# Mutating an antibody Fv against a HicB family antitoxin

The target was a bacterial type II toxin-antitoxin system HicB family antitoxin: MRNYQFTVIVQQDEEGNYLAICPALQGCYAEGETPEEALGYLREVIQLHIEDRQARQEPIYEELFSQRLDIAA

The starting heavy and light variable domains, each numbered sequentially, were: VH: EVQLVESGGGLVQPGGSLRLSCAASGFTFDDYYMSWVRQAPGKGPEWVANINPGGSRTHYVDSVKGRFTISRDNAKNSLYLQMNSLRAEDTAVYYCARLKGPFRAFDYWGQGTLVTVSS VL: DIQMTQSPSSLSASVGDRVTVTCRASEFIDYYLNWYQQKPGKAPKVLIYAATRSESGVPSRFSGSGSGTDFTLTISSLQPEDFATYYCQQGLGYSPTFGQGTKLEIK

Here is the predicted structure of the unmutated complex.
Amino acid sequence: MRNYQFTVIVQQDEEGNYLAICPALQGCYAEGETPEEALGYLREVIQLHIEDRQARQEPIYEELFSQRLDIAA
Amino acid sequence: EVQLVESGGGLVQPGGSLRLSCAASGFTFDDYYMSWVRQAPGKGPEWVANINPGGSRTHYVDSVKGRFTISRDNAKNSLYLQMNSLRAEDTAVYYCARLKGPFRAFDYWGQGTLVTVSS
Amino acid sequence: DIQMTQSPSSLSASVGDRVTVTCRASEFIDYYLNWYQQKPGKAPKVLIYAATRSESGVPSRFSGSGSGTDFTLTISSLQPEDFATYYCQQGLGYSPTFGQGTKLEIK
């Protein structure tokens, strides 16, 4: 069993639901009624993405770093 | 064994009301999102409503908003659909279904109860 | 609403044939796609969830593939009991939608 680490982001949408996102995996997100539900669901979705890439022998690129940028608009 | 048993369907005139019930057994009812899904004759299924395990959040297809109310009684392991202001296009078999996350599959369905809305 | 379009609407095949049914989503749904079998007079039964995962008790001849917007259900060797209508359904959010169905008939 290989252990992976991913940065995840949780946002609240305008309907009051929570969106948990794994940016390192394209299209990998999950929606829940609480941050905890969204993160729990995201763990399952991440696992599916990893398994599908492994089955196709595609690389899983790990994050080098993440950074918050201040942008004046 | 998971079982979902619907009741309360029947013939009703346009503008009328019906209340559907679903009795659940064989699983921990208050752990699951529950749904009503309907299927008009000769058509595919159409999701109607969802309710979360605690009963505090609901979702509806646009065509029934304001007319239908989903509810649950976790002490009785029962799911309900109150249907008001019924229209001919609401004619369908109504299924009680369990929703399985995170991919939101309907993994168990009841046998269905027929609602006919006809003049 | 996310619109699900199935192809073909119906098909005829013989026992032993390999059969494919396709489903296309109007927007990206990742792996949030489920497949159902429905026989006349019965409720639908889930076969495949998460695009590729088989539900417990589903015969191995049924398989799902695809992601994003294009999905396929395959029956590797058609059996007489596989006469049914097949539906895809997206589960991305709390407003699921179904395809219009593919009716599979024996030749």

All structures and outcomes were predicted by computer, with no laboratory measurement.

## Heavy tyrosine 33 to lysine, heavy proline 53 to lysine, light tyrosine 31 to histidine

These mutations lay in CDR-H1, CDR-H2 and CDR-L1. The starting design had no reliable pose from which to read contacts. The variant's predicted interface was better, and it became the reference, the design on which further mutations were made.

Heavy Lys33 and Lys53 formed salt bridges with target Glu31 and Glu37, respectively. Both lay against target Glu33, with which heavy Lys53 also made a backbone hydrogen bond. Light His31 touched target Leu48 and hydrogen-bonded to Asp52. Positive charge plausibly suited this acidic surface, although no mutation could be credited alone.

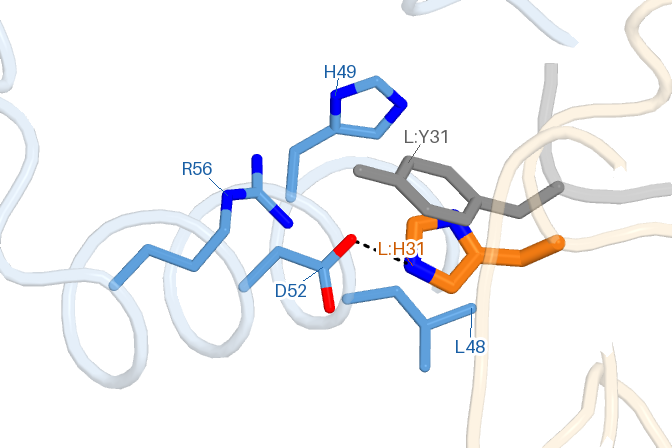
Light tyrosine 31 to histidine near target Leu48, His49, Asp52 and Arg56, with the old side chain gray, the new one orange and the target blue. Each close-up shows one of several predicted models, with close polar atoms joined by dashes; the text follows the consensus of the predictions, so the two can differ.

## Heavy lysine 33 to arginine, heavy phenylalanine 103 to valine, heavy arginine 104 to glycine

Heavy Lys33 and Arg104 both paired with target Glu31, while heavy Phe103, in CDR-H3, rested on target Val45 and Leu48. The variant was predicted to be a much weaker binder and was discarded. It had no dependable pose, perhaps because a hydrophobic contact shrank as a salt bridge was removed.

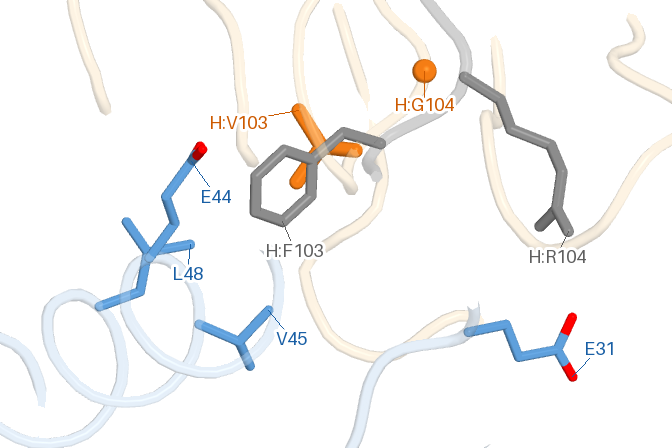
Heavy phenylalanine 103 to valine and arginine 104 to glycine near target Glu31, Val45 and Leu48.

## Heavy proline 102 to leucine, light arginine 53 to proline, light tyrosine 94 to leucine

Heavy Pro102 touched target Tyr41. Light Arg53, in CDR-L2, contacted target Leu48 and paired with Glu51, and light Tyr94, in CDR-L3, hydrogen-bonded to target Asn17. Predicted affinity fell sharply, so the reference stood. The variant could not be placed reliably. Neither new light side chain could supply the old polar bond, and moving prolines may have reshaped the loops.

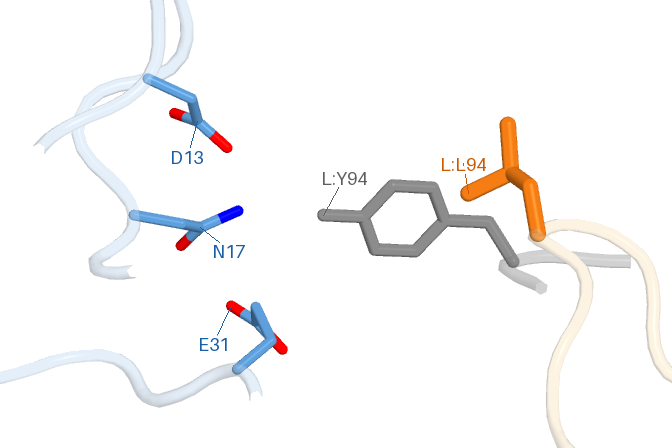
Light tyrosine 94 to leucine, laid onto the earlier pose, near target Asp13, Asn17 and Glu31.

## Heavy phenylalanine 103 to arginine, light aspartate 30 to histidine, light threonine 52 to isoleucine

Heavy Phe103 covered target Val45 and Leu48, light Asp30 hydrogen-bonded to target His49, and light Thr52 grazed target Leu48. In the model, the mutations left the antibody far worse at binding, and none was kept. No clear pose emerged. Placing a charge against two hydrophobic helix residues was one plausible cause.

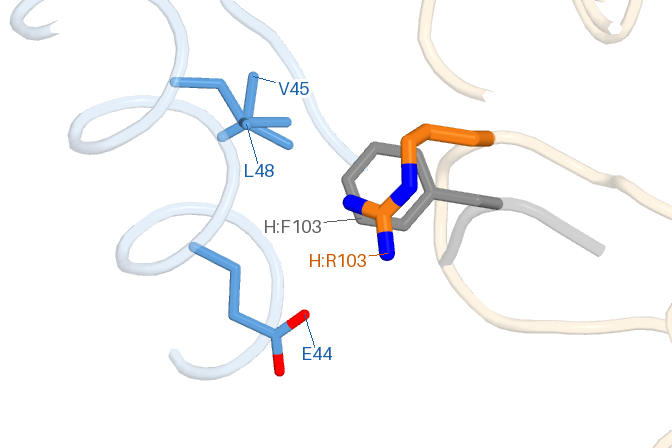
Heavy phenylalanine 103 to arginine near target Glu44, Val45 and Leu48.

## Light histidine 31 to leucine

Light His31 lay against target Leu48 and Asp52, hydrogen-bonding to the latter. Next to the reference, this variant was predicted to bind worse, so histidine stayed.

Leucine touched both residues and target His49 but could not form the hydrogen bond. Gains elsewhere, including a bond from heavy His59 to target Glu15, did not compensate. This single mutation suggested that a polar partner for target Asp52 mattered more than extra packing.

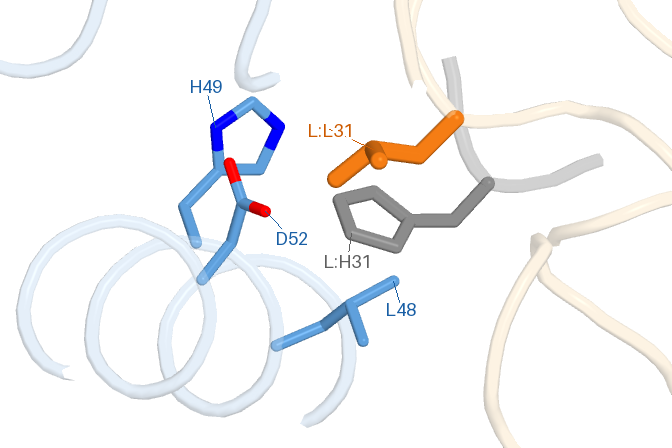
Light histidine 31 to leucine near target Leu48, His49 and Asp52.

## Heavy asparagine 52 to histidine, heavy phenylalanine 103 to methionine, light histidine 31 to alanine

Heavy Asn52 touched target Glu33, while heavy Phe103 and light His31 shared target Leu48. Binding was expected to weaken greatly, and the variant was dropped. Its pose was uncertain. Alanine could not hydrogen-bond to target Asp52, and flexible methionine may have replaced the aromatic ring poorly.

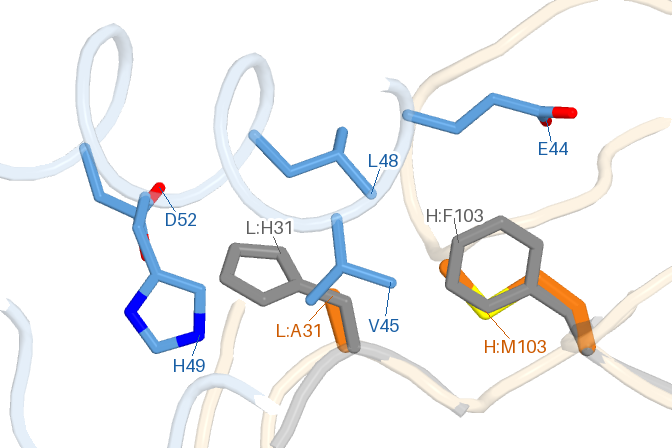
Light histidine 31 to alanine and heavy phenylalanine 103 to methionine, laid onto the earlier pose, near target Val45, Leu48 and Asp52.

## Heavy glycine 54 to serine, light tyrosine 32 to arginine, light leucine 92 to tyrosine

Heavy Gly54 had no stable contact. Light Tyr32 hydrogen-bonded to the backbone of target Tyr29, a strand residue that light Leu92 only brushed. The computed interface improved, and this variant became the reference.

Light Arg32 bonded to the backbones of target Gly27 and Tyr29. It and light Tyr92 both packed against target Tyr29, with the new tyrosine adding a backbone hydrogen bond. Heavy Ser54 just reached target Glu33. Fuller coverage of the strand probably helped, though the contributions were not separated.

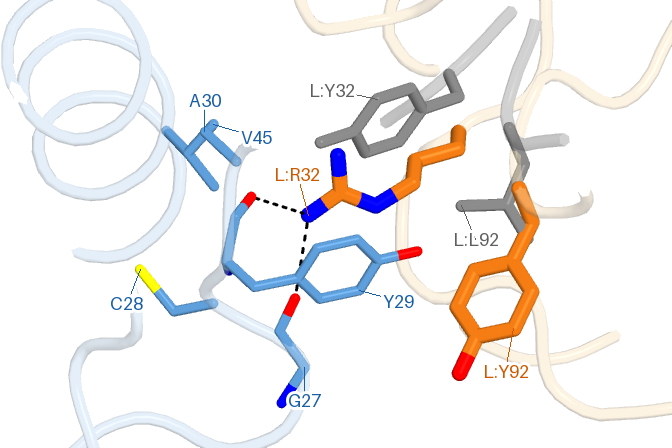
Light tyrosine 32 to arginine and leucine 92 to tyrosine near target Gly27, Tyr29 and Val45.

## Light arginine 32 to phenylalanine

Light Arg32 touched target Tyr29 and made two hydrogen bonds to the target backbone. The variant was predicted to be a stronger binder and replaced the reference.

Phenylalanine gave up those bonds and nestled against target Tyr29 and Val45. Elsewhere, heavy Arg104 gained a hydrogen bond to target Tyr29, heavy Arg57 gained one to the backbone of target Gly16, and heavy Lys33 paired with target Glu31. A nonpolar ring apparently suited this site and may have seated the heavy chain better.

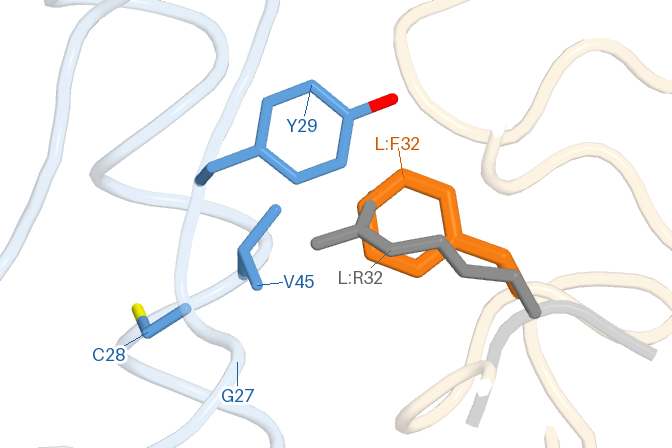
Light arginine 32 to phenylalanine near target Gly27, Tyr29 and Val45.

## Heavy glycine 101 to tryptophan, light phenylalanine 28 to tyrosine, light glycine 93 to alanine

Heavy Gly101 and light Gly93 made glancing contact with target Tyr41 and Tyr29, respectively. Light Phe28 lay on target Gln26 and Gly27. Modelled affinity dropped steeply, and the reference was retained.

Heavy Trp101 packed against target Glu31 and Tyr41 and bonded to the Glu31 backbone. However, light Tyr28 kept only target Gly27, and light Ala93 made no lasting contact. Despite new bonds from CDR-H2, the heavy Lys33 salt bridge and the heavy Arg104 bond to target Tyr29 disappeared. The bulky tryptophan may have crowded its neighbors.

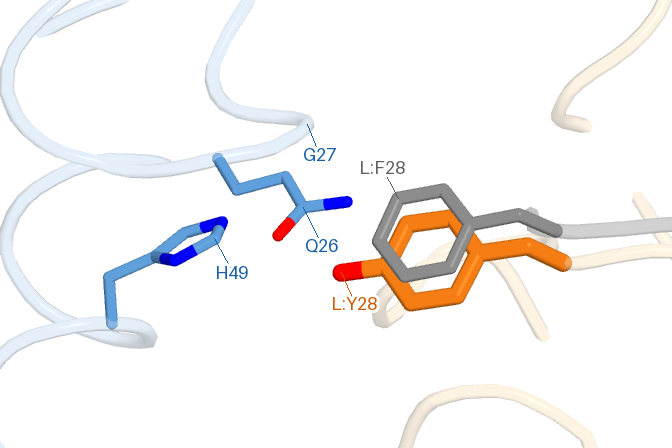
Light phenylalanine 28 to tyrosine near target Gln26, Gly27 and His49.

## Heavy proline 102 to isoleucine, light aspartate 30 to glutamate, light glycine 91 to isoleucine

Heavy Pro102 sat against target Tyr41 and Glu44. Light Asp30 touched target Gly27 and bonded to His49, and light Gly91 skimmed target Tyr29. The variant appeared much worse at binding in the model and was set aside. It lacked a trustworthy pose, possibly because branched side chains distorted loops shaped by proline and glycine.

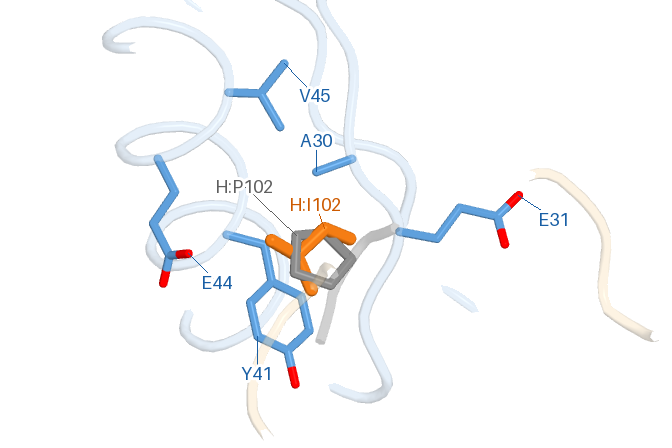
Heavy proline 102 to isoleucine near target Tyr41, Glu44 and Val45.

## Heavy lysine 53 to asparagine, light phenylalanine 32 to valine, light tyrosine 94 to phenylalanine

Heavy Lys53 engaged target Glu33 and Glu37, and light Phe32 touched target Tyr29 and Val45. Light Tyr94 bonded to target Asp13 and Asn17 and lay against Glu31. Compared with the reference, predicted binding was far worse, and the mutations were rejected. No reliable pose remained. Losing a charge, a ring or a hydrogen-bonding hydroxyl could each have contributed.

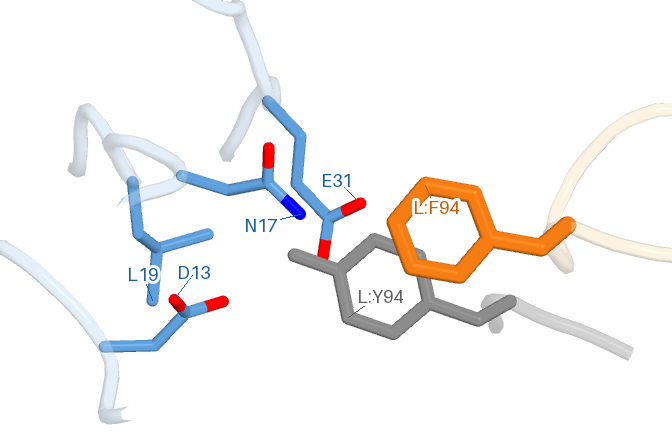
Light tyrosine 94 to phenylalanine near target Asp13, Asn17, Leu19 and Glu31.

## Heavy lysine 53 to proline, light histidine 31 to phenylalanine, light phenylalanine 32 to leucine

Heavy Lys53 paired with target Glu37, light His31 bonded to target Asp52, and light Phe32 packed against target Tyr29 and Val45. The association was expected to weaken severely, so the reference was unchanged. The model found no convincing pose. The new side chains were all nonpolar, and removing two polar links to acidic residues probably contributed.

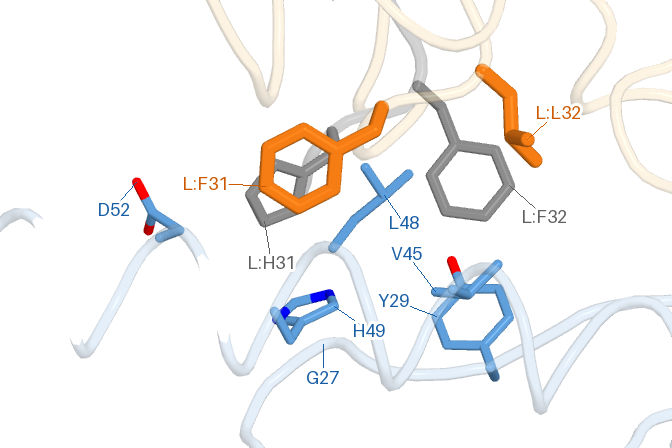
Light histidine 31 to phenylalanine and phenylalanine 32 to leucine near target Tyr29, Val45, Leu48 and Asp52.

## Heavy serine 54 to glycine, light arginine 53 to glutamine, light tyrosine 94 to histidine

Heavy Ser54 grazed target Glu33, light Arg53 contacted target Leu48 and Glu51, and light Tyr94 bonded to target Asp13 and Asn17. The predicted interface was worse, and the variant was not kept.

Light Gln53 retained target Leu48 but lost the salt bridge to Glu51. Light His94 only brushed target Glu31, and heavy Gly54 had no persistent contact. The missing polar bonds were the likeliest explanation.

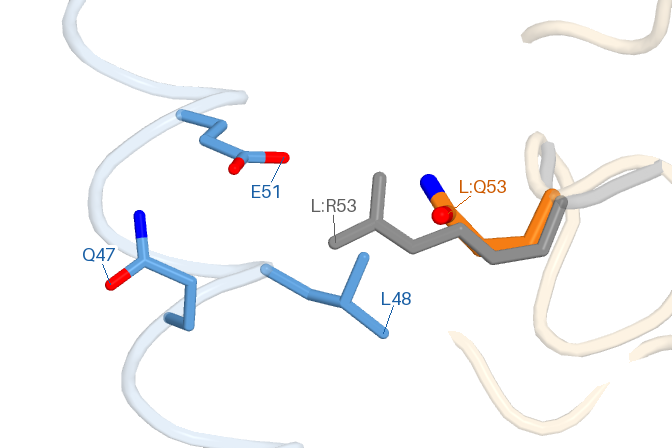
Light arginine 53 to glutamine near target Gln47, Leu48 and Glu51.

## Light threonine 52 to isoleucine

Light Thr52, in CDR-L2, scarcely reached target Leu48. The variant was computed to be a stronger binder and became the reference.

Isoleucine packed against target Leu48 and Asp52, and light Ala50 also came to touch target Leu48. Better burial of this leucine apparently outweighed two lost contacts, from heavy Arg57 to target Gly16 and from light His31 to target His49. The same mutation had accompanied heavy Arg103 and light His30 earlier, when those partners may have masked its benefit.

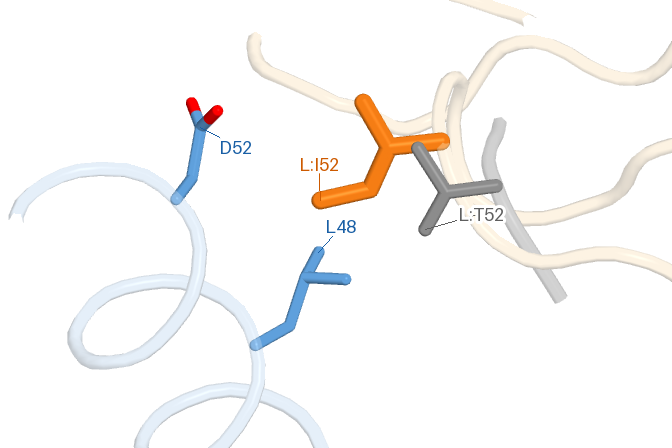
Light threonine 52 to isoleucine near target Leu48 and Asp52.

## Heavy arginine 57 to isoleucine, heavy glycine 101 to leucine, light aspartate 30 to glycine

Heavy Arg57 touched target Glu15 and Gly16, bonding to the Glu15 backbone. Heavy Gly101 grazed target Tyr41, and light Asp30 touched target Gly27 and bonded to His49. Predicted affinity increased, and all three mutations were carried forward.

Heavy Leu101 packed against target Glu31 and Tyr41, heavy Ile57 kept contact with target Glu15, and light Gly30 made no steady contact. Leucine may have filled space without the crowding suspected for tryptophan, although its effect was not isolated. Neither lost hydrogen bond appeared essential.

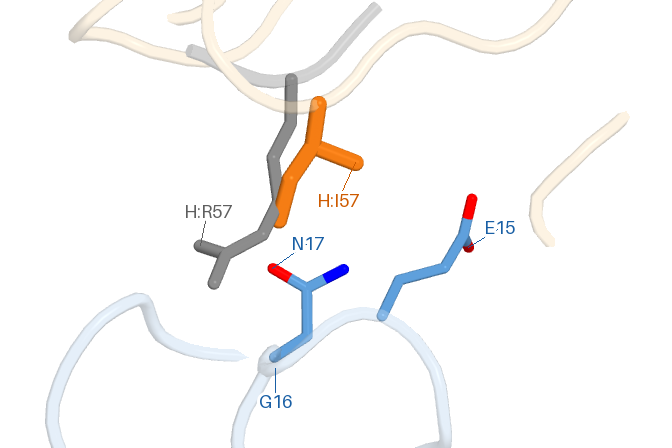
Heavy arginine 57 to isoleucine near target Glu15, Gly16 and Asn17.

## Light tyrosine 49 to proline

Light Tyr49, a framework residue, had no consistent contact with the target. In the model, the mutation left the antibody about equally good at binding, and tyrosine was retained. Proline made no contact either, which probably explained the indifference.

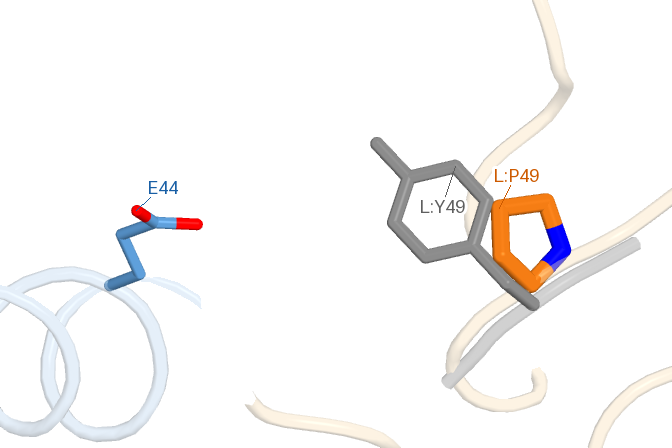
Light tyrosine 49 to proline near target Glu44.

## What the predictions favored

The best design was the reference that introduced heavy Ile57, heavy Leu101 and light Gly30. It had a confidently modelled interface and far better predicted binding than the start.

Its sequence was: VH: EVQLVESGGGLVQPGGSLRLSCAASGFTFDDYKMSWVRQAPGKGPEWVANINKSGSITHYVDSVKGRFTISRDNAKNSLYLQMNSLRAEDTAVYYCARLKLPFRAFDYWGQGTLVTVSS VL: DIQMTQSPSSLSASVGDRVTVTCRASEFIGHFLNWYQQKPGKAPKVLIYAAIRSESGVPSRFSGSGSGTDFTLTISSLQPEDFATYYCQQGYGYSPTFGQGTKLEIK

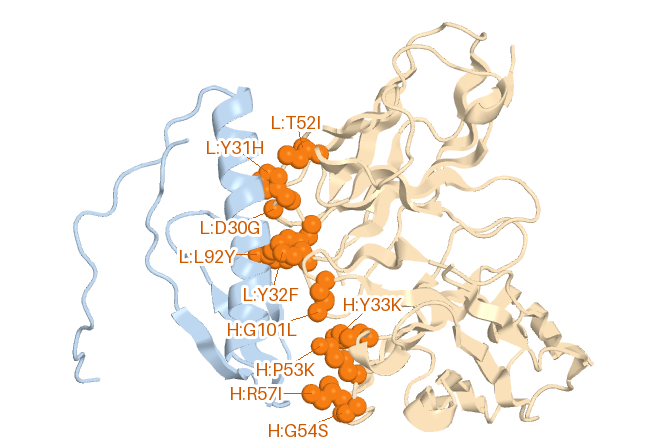
The final complex, with the target pale blue, the antibody pale orange and side chains differing from the start as orange spheres.

The predictions favored nonpolar coverage of target Tyr29, Tyr41, Val45 and Leu48. Light Phe32 and Tyr92 supplied rings against the strand, while heavy Leu101, Pro102 and Phe103 and light Ile52 covered the helix. Single mutations supported light Phe32 and Ile52 most directly.

The surrounding acidic residues favored positive charges and hydrogen-bond donors. Heavy Lys33 and Arg104 met target Glu31, heavy Lys53 met target Glu37, and light Arg53 met target Glu51. Light His31, light Tyr94 and heavy His59 bonded to target Asp52, Asp13 and Glu15, respectively.

The predictions argued against a purely nonpolar side chain at light position 31. Every variant that replaced heavy Pro102, Phe103 or Lys53, or light Arg53 or Tyr94, also fared worse, as did those with an aliphatic residue at light position 32. Those mutations always came in groups, so they marked changes to approach cautiously, with their individual costs unresolved.